Scientist: The target is a tetratricopeptide repeat protein from Gammaproteobacteria, possibly just one domain of it: MRTRINEAILLRKRGSHKESRQLLRTVLANSFYAASAHLNIAWSYDNEGKEQQAIEHYRLALKGPLSPNERFDALFGLASTYRSLGCYEDALDYFQQTITEFPSNLETQPFYAMCLYPFNLKMQVSISENYP

The starting binder is a nanobody: QVQLVESGGGSVQAGGSLRLSCAASGSTSSLDTMAWFRQAPGKGREGVAVIGSGTHYADAVKGRFTISQDNAKNTLYLQMNSLKPEDTAMYYCAAASQDRGIHGLFFSFAYDYWGQGTQVTVSS

Structure prediction before any mutation:
């Protein structure tokens, strides 16, 4: 199963996103690897700009066992993908969870702060050009 | 075991263009992702553009900057058009050996190798 995930990563890097996801789906029945497979499916969708599909797989990855690095990437990726969609409430929640679980990673805080600004502008004044 | 050397920086008037280059040498076959970062005086280092399984840009530079690679990824480029005074910074080439999701690749800690930087100055 780990070998299939590694092959799928190479396919994604070549831009063969559909083939990568097809291979990763063959791993989903294995409880030890399913979360990592979902994370890699999410990354494939994000790389294609398919944010809604990416979100579904980030959420499924977070339901299973991930290494600390994978968990950080899943939480931060989910938050960032919500931000890209303009879903600032969900983005703030997941950035806050990322900061809470990984407090030594100070680079996350500017991304949380970036969501506060457009969220406040959206709630107060909708005519501003600075909405993402 | 990987060395990165930036070039192409300089001074330019607002609205002008520059092309940065980053030559990679050493064990370059182990590299997964390359990126450009920048650091303005008194500010933190920020990701500008990333190239791996695709290209991605910070919002501030979208449509103006283009990242590209040449000849088996041994040379990384950043074409910078329509330069603004706000683009004034030291520009750094960075490379990572680990695969990671695109959002994580805008963090400086994701990168194992760094160049010394090349200065870009954009005057009004």
């Amino acid at each position: 199963m780990r070998t299939r995930i590694n092959e799928a990563i190479l396919l994604r890097k070549r831009g063969s996103h559909k083939e990568s996801r097809q291979l990763l789906r063959t791993v989903l029945a294995n409880s030890f690897y399913a979360a990592s497979a979902h994370l890699n499916i999410a990354w494939s969708y994000d790389n294609e700009g398919k944010e809604q599909q990416a979100i579904e797989h980030y959420r499924l990855a977070l339901k299973g066992p991930l290494s600390p690095n994978e968990r950080f990437d899943a939480l931060f990726g989910l938050a960032s993908t919500y931000r890209s969609l303009g879903c600032y409430e969900d983005a703030l929640d997941y950035f806050q969870q990322t900061i809470t679980e990984f407090p030594s990673n100070l680079e996350t805080q500017p991304f949380y702060a970036m969501c506060l600004y457009p969220f406040n502008l959206k709630m107060q004044v909708s005519i501003s050009e600075n909405y993402p | 075991q990987v060395q990165l050397v930036e070039s192409g920086g300089g001074s330019v008037q607002a609205g002008g263009s520059l092309r940065l280059s980053c030559a990679a040498s050493g064990s370059t076959s182990s590299l997964d992702t390359m990126a450009w970062f920048r650091q303005a005086p008194g500010k933190g280092r920020e990701g500008v553009a990333v190239i791996g399984s695709g290209t991605h840009y910070a919002d501030a530079v979208k449509g103006r900057f283009t990242i590209s690679q040449d000849n088996a990824k041994n040379t990384l480029y950043l074409q910078m058009n329509s330069l603004k005074p706000e683009d004034t910074a030291m520009y750094y080439c960075a490379a990572a050996s680990q695969d990671r999701g695109i959002h994580g690749l805008f963090f400086s800690f994701a990168y194992d190798y760094w160049g010394q930087g090349t200065q870009v100055t954009v005057s009004s």

Where do they meet?

Colleague: On a mostly helical surface. The target offers basic R12 and K13, polar N47, acidic D46 and D73, and an aromatic patch of F72, F76 and F111 near E107. The nanobody reaches it mainly through CDR3. Numbering runs sequentially along each chain, with no antibody scheme, and every substitution is in the binder. All structures and binding effects here are computed, not measured.

Scientist: The first step is R100H, I102L and F109V, all in CDR3. What do the original residues do?

Colleague: R100 forms a salt bridge with the target's D73, I102 grazes its D46 and N47, and F109 rests against its F72 and N105. The variant comes out far behind in the prediction, with no reliable pose. Losing both a charge pair and an aromatic contact could explain that.

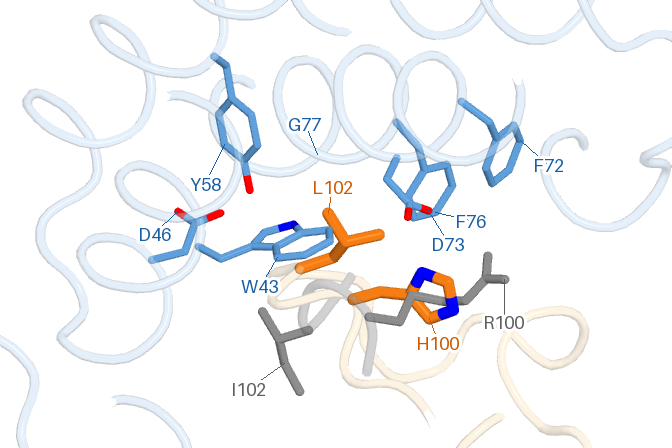
R100H and I102L near the target's W43, D46 and D73, with old side chains gray, new ones orange and target residues blue. These views use one predicted model apiece and draw its polar contacts as dashes; a bond that most other predictions lack is treated as absent in the text.

Scientist: What about G52A in CDR2 with G101F in CDR3?

Colleague: G52 has no consistent contact, and G101 only brushes the target's W43. The pair is expected to reduce affinity, and its placement is uncertain. Glycine permits tight turns and close approaches, so either position may lack room for the added bulk.

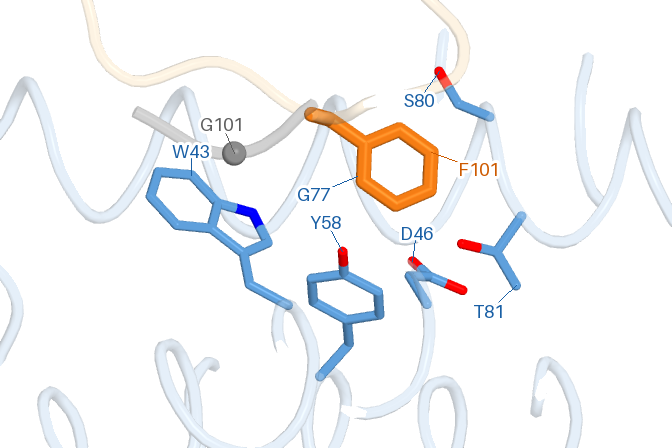
G101F with the target's W43, D46 and Y58.

Scientist: Next come R100L, F107Y and S108R.

Colleague: R100 pairs with the target's D73, F107 lies across its aromatic patch, E107 and T108, and S108 hydrogen-bonds to its E107. This set falls far behind in the prediction and has no dependable pose. Leucine cannot form the salt bridge, and arginine may be too long for serine's place, but the effects can't be separated.

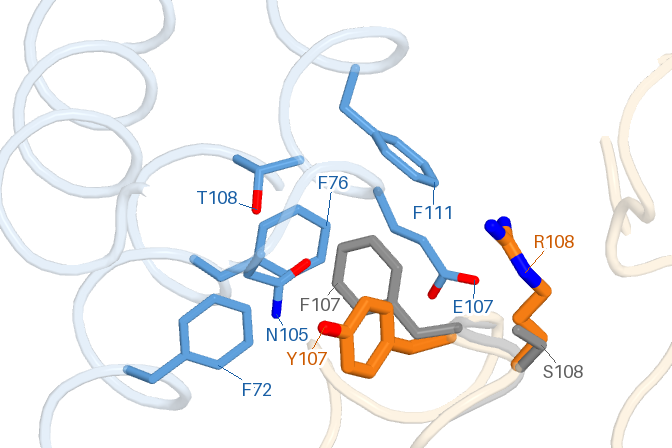
F107Y and S108R laid onto the parent's pose, near the target's F72, F76 and E107.

Scientist: And D32G in CDR1, with G101K and F107Y?

Colleague: D32 makes a salt bridge to the target's K13, G101 skims its W43, and F107 covers its aromatic patch. Affinity is expected to drop, and the binding geometry is unresolved. Tyrosine's hydroxyl may be awkward to bury among phenylalanines, though two other substitutions accompany it.

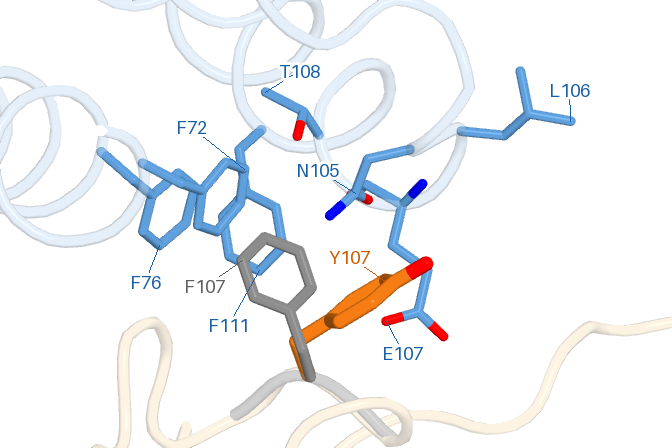
F107Y laid onto the parent's pose, among the target's F72, F76 and F111.

Scientist: How do G52L, S53R and R100I fare?

Colleague: G52 makes no lasting contact, S53 touches the target's K13 and hydrogen-bonds to its N47, and R100 bridges to its D73. The prediction puts this variant far behind, without a trustworthy pose. An arginine near the target's R12 and K13 could be repelled, and the partner for D73 is gone again.

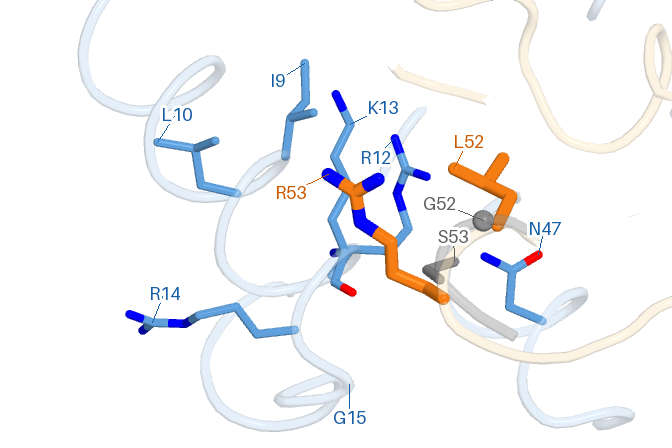
S53R and G52L laid onto the parent's pose, by the target's R12, K13 and N47.

Scientist: Now take D32S with F107L.

Colleague: D32 is paired with the target's K13, and F107 spans its aromatic patch. This combination is expected to enhance affinity greatly, and it becomes the parent. L107 keeps the target's F72, F76, E107 and F111 but leaves T108, while S32 only grazes K13. The binder's H56 now meets the target's N47, and its D99 stops packing against K13. Leucine may fit the patch more comfortably, but the contacts don't explain so large a gain, and neither substitution can take sole credit.

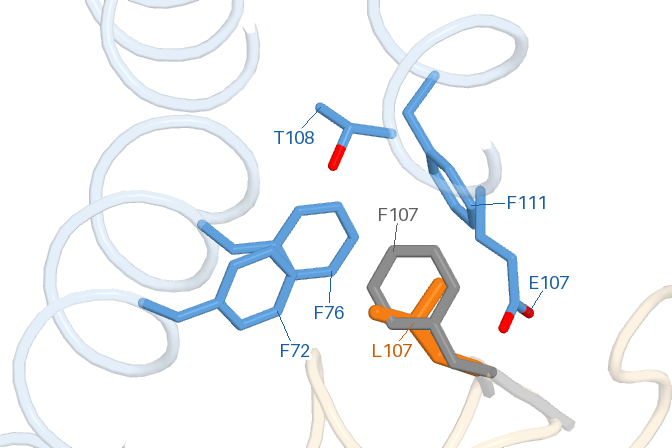
F107L against the target's F72, F76, E107 and F111.

Scientist: On that parent, what do I102P and F109S do?

Colleague: I102 lightly touches the target's D46 and N47. F109 lies against its F72 and N105, with a backbone hydrogen bond to its E107. The variant comes out well behind in the prediction. P102 contacts the target's W43, and S109 hydrogen-bonds to N105 and E107 but gives up F72. The binder's H56 also loses N47. Exposed hydrogen bonds compete with water, so they may be poor compensation for ring packing.

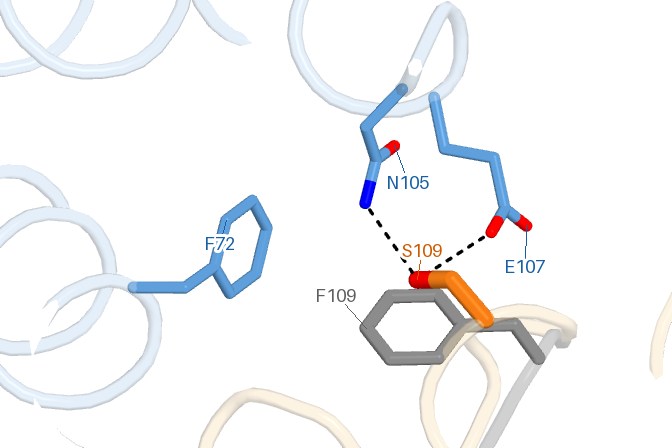
F109S beside the target's F72, N105 and E107.

Scientist: Then there are D99E and L107M.

Colleague: D99 touches the target's I9 and forms a salt bridge with its R12, while L107 sits in its aromatic patch. A large reduction in affinity is expected. E99 keeps the same partners, and M107 trades the target's F111 for T108. Longer, more flexible side chains may cost more to hold in place, but such small contact changes hardly account for the drop.

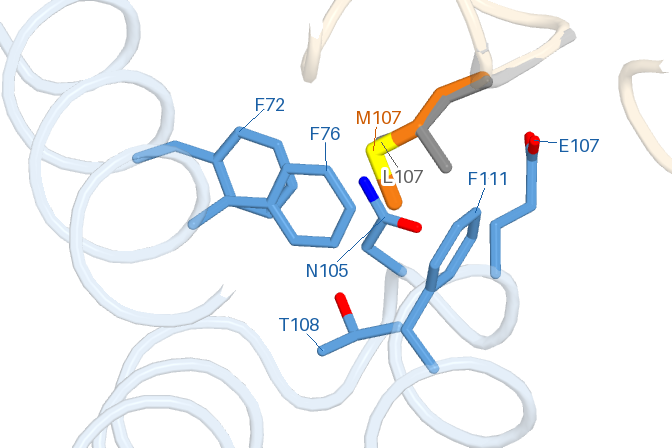
L107M with the target's F72, F76, T108 and F111.

Scientist: What happens with H103Q, G104F and F109Y?

Colleague: H103 hydrogen-bonds to the target's D46 and T81 and nestles against its F76, G77 and S80. G104 brushes its F76, and F109 contacts its F72, N105 and E107. Together they land far behind in the prediction. Q103 keeps only S80 and bonds to the target's S84, F104 spreads over its W43, D73, F76 and G77, and Y109 loses N105. The new ring may crowd position 103 out of its niche.

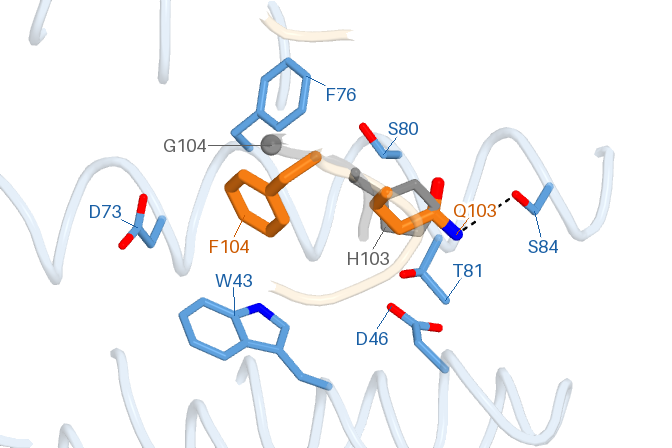
H103Q and G104F near the target's W43, D46, F76 and S84.

Scientist: How about F106L, S108V and F109L?

Colleague: F106 just reaches the target's F111, S108 hydrogen-bonds to its E107, and F109 leans on its F72 and N105. These are expected to reduce affinity sharply, and no convincing pose emerges. Valine has no hydroxyl to offer a carboxylate, and removing two rings may also reshape the loop.

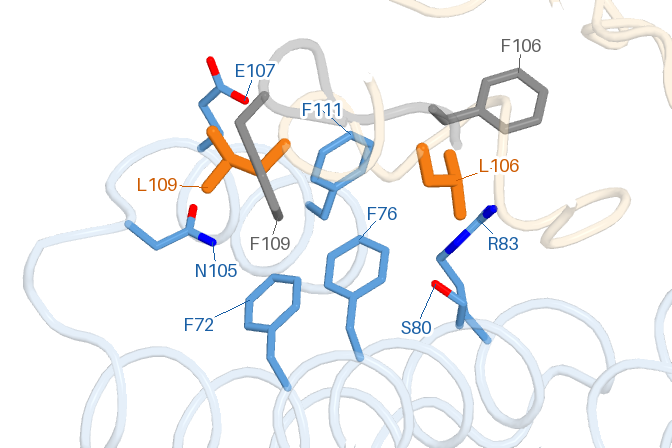
F109L and F106L with the target's F72, N105 and F111.

Scientist: The next step combines H56A, H103N and S108H.

Colleague: H56 in CDR2 touches the target's N47, H103 bonds to its D46 and T81, and S108 bonds to its E107. The design trails far behind in the prediction, with its position on the target in doubt. Separate parts of the interface are altered at once, so any of them could be responsible.

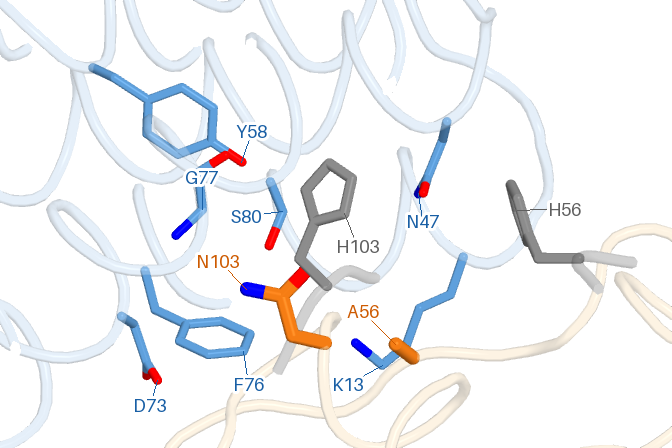
H103N and H56A near the target's N47, F76 and S80.

Scientist: And F106D with F109Y?

Colleague: F106 has marginal contact with the target's F111, and F109 rests on its F72 and N105. Here affinity is expected to fall steeply, and the pose is unreliable. Aspartate brings a negative charge toward a hydrophobic patch and the target's E107, which may be unfavorable. The tyrosine could contribute too.

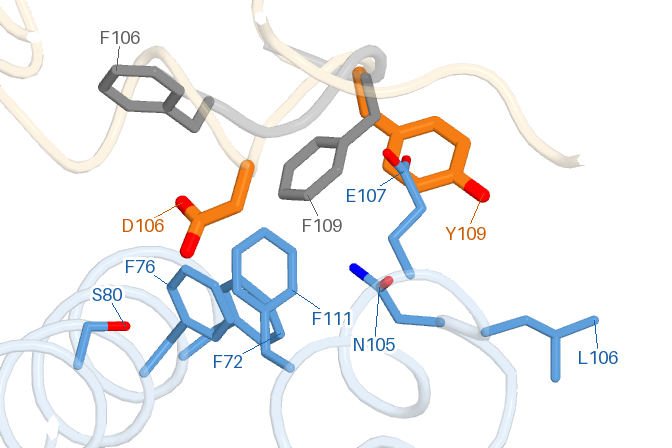
F109Y and F106D laid onto the parent's pose, near the target's F72, E107 and F111.

Scientist: What of S32N and H103K?

Colleague: S32 grazes the target's K13, and H103 sits between its D46, F76 and T81. The prediction is about level with the parent, which stays. N32 hydrogen-bonds to K13. K103 retains all of histidine's neighbors and makes a salt bridge with D46. Lysine seems able to fill this niche, with its chain packing and its charged tip meeting the acid, although N32 could be masking a cost.

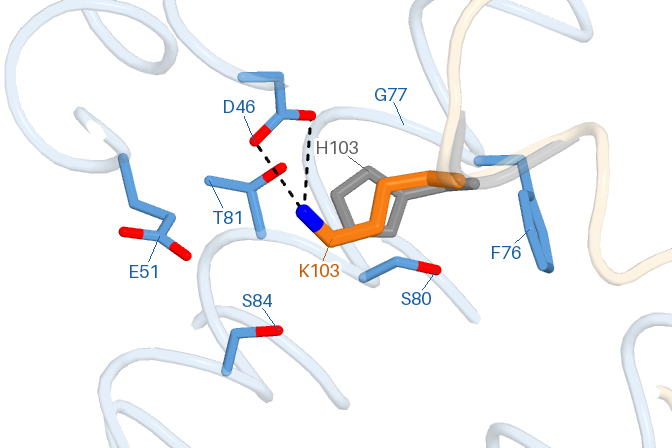
H103K among the target's D46, F76, S80 and T81.

Scientist: Suppose we have H103S and G104I instead.

Colleague: H103 bonds to the target's D46 and T81, and G104 skims its F76. This pair comes out behind in the prediction. S103 keeps only F76, while I104 contacts the target's F72, D73 and F76. Serine is probably too short to reach histidine's polar partners, and the added packing next door apparently doesn't make up for that.

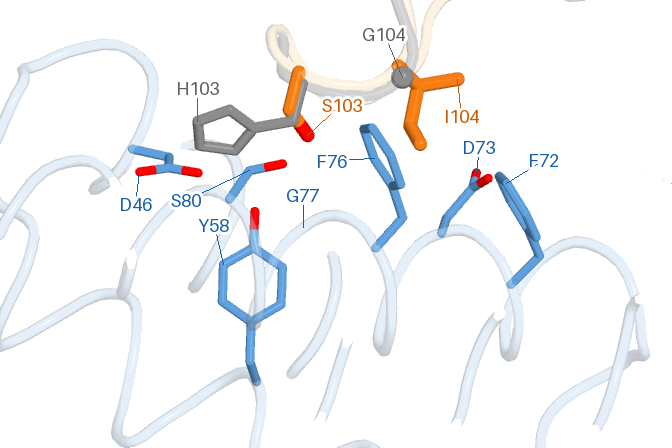
H103S and G104I with the target's D46, F72, D73 and F76.

Scientist: Where do T33A, I102P and G104A leave us?

Colleague: T33 in CDR1 has no regular contact, I102 brushes the target's D46 and N47, and G104 brushes its F76. The variant comes out ahead in the prediction and is the new parent. P102 now packs against D46 and N47, A104 lightly touches the target's D73 and F76, and A33 stays clear. The binder's S53 moves from the target's K13 to hydrogen-bond with R12, and its H56 hydrogen-bonds to N47. Proline and alanine may stiffen CDR3 in a useful shape, though no substitution is isolated. Proline's presence here also suggests that F109S was the liability in their earlier pairing.

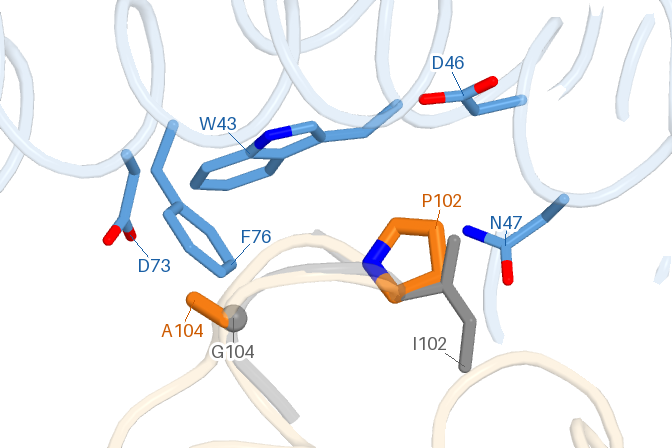
I102P and G104A near the target's D46, N47, D73 and F76.

Scientist: From there, what do G52N and L105Y bring?

Colleague: G52 now grazes the target's K13, and the binder's L105 has no stable contact. Affinity is expected to stay much the same, so the parent is kept. N52 hydrogen-bonds to the target's N47, Y105 remains unengaged, and the binder's D59 gains a salt bridge to the target's R83. However, the binder's S32 loses a backbone bond to K13, and its S53 shifts to bonding with R12's backbone. The gains and losses seem to cancel.

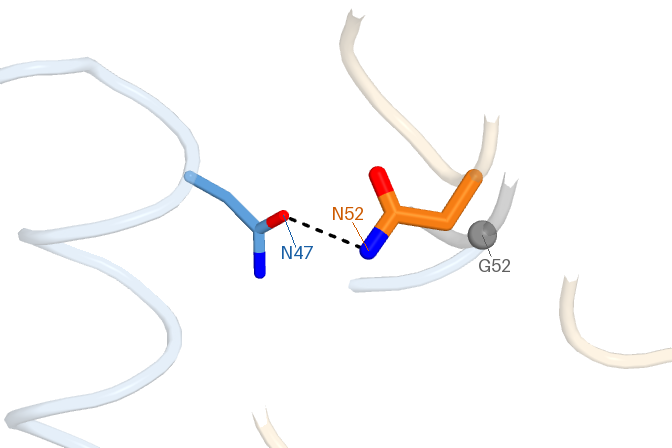
G52N beside the target's N47.

Scientist: What do you see for A104R and S108N?

Colleague: A104 lightly contacts the target's D73 and F76, and S108 holds its E107 through backbone and side-chain hydrogen bonds. The prediction leaves this pair far behind. R104 packs against the target's F72 and forms a salt bridge with D73, but N108 has no persistent contact. The binder's S53 and D99 also lose contacts with the target's R12 and I9, respectively. The new charge pair probably cannot repay those losses.

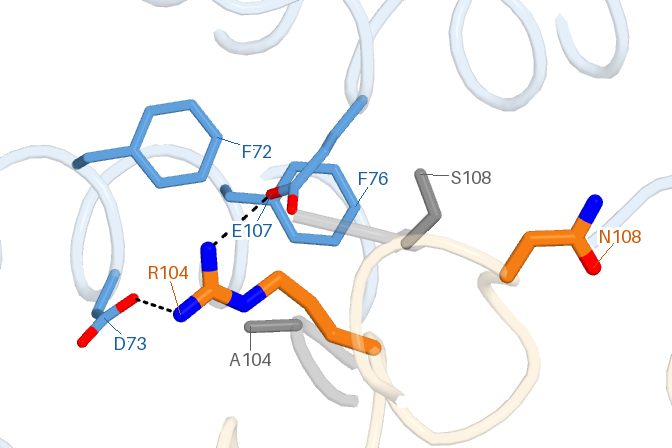
A104R and S108N with the target's F72, D73 and E107.

Scientist: And G101S with F109H?

Colleague: G101 skims the target's W43 and D73, while F109 lies on its F72 and N105 and has a backbone bond to its E107. These substitutions are expected to reduce affinity. S101 contacts W43, and H109 keeps F72 while adding hydrogen bonds to N105 and E107. Elsewhere, the binder's S32 loses its backbone bond to the target's K13, and its D99 loses a salt bridge to the same lysine. A more polar ring, or the loss of glycine's freedom, may shift the loop.

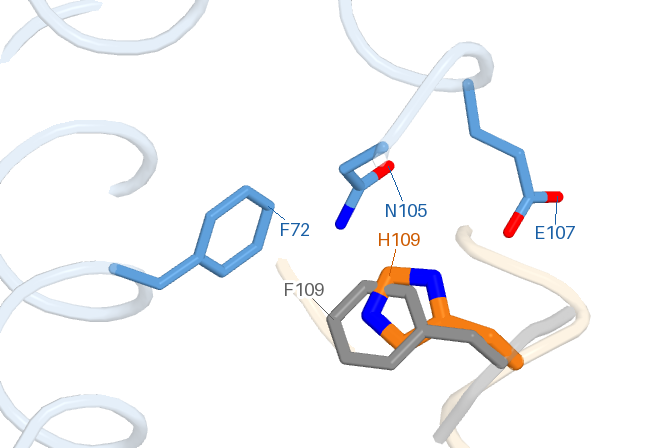
F109H against the target's F72, N105 and E107.

Scientist: Which design is best overall?

Colleague: The one carrying D32S, T33A, I102P, G104A and F107L. It comes out far ahead of the start in the prediction, with a confidently modelled interface. Its sequence is: QVQLVESGGGSVQAGGSLRLSCAASGSTSSLSAMAWFRQAPGKGREGVAVIGSGTHYADAVKGRFTISQDNAKNTLYLQMNSLKPEDTAMYYCAAASQDRGPHALFLSFAYDYWGQGTQVTVSS

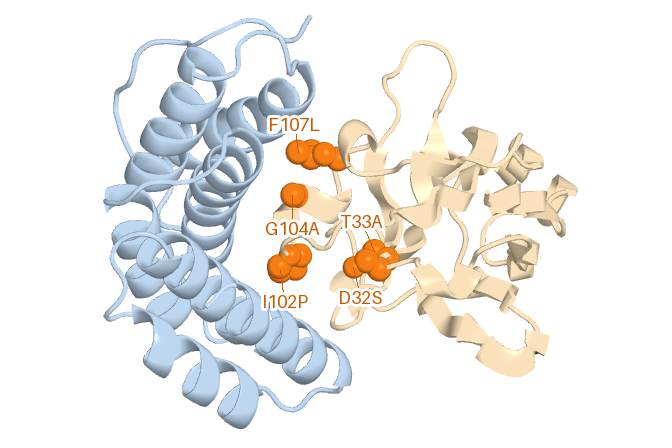
The final complex, with the target pale blue, the binder pale orange and side chains that differ from the start as orange spheres.

Scientist: So what does this target want from a binder?

Colleague: The predictions favor a CDR3 that combines hydrophobic packing with well-placed polar groups. The binder's L107 and F109 cover the target's aromatic patch, and its small S108 bonds to the target's E107. Binder position 103 suits a side chain that both packs and reaches the target's D46, either histidine or perhaps lysine. The binder's D99 pairs with the target's R12 and K13, and its R100 with D73. Compact residues are favored at binder positions 101, 102 and 104, as glycine, proline and alanine. In the other loops, the polar S32, S53 and H56 hydrogen-bond to the target's K13, R12 and N47.

The predictions disfavor removing R100, replacing S108 or F109, putting tyrosine or methionine at 107, and adding bulk at 101 or 104. Those substitutions always come with others, so each warning is an inference. Throughout, new contacts seem to count for little when they displace the ones that seat the loop.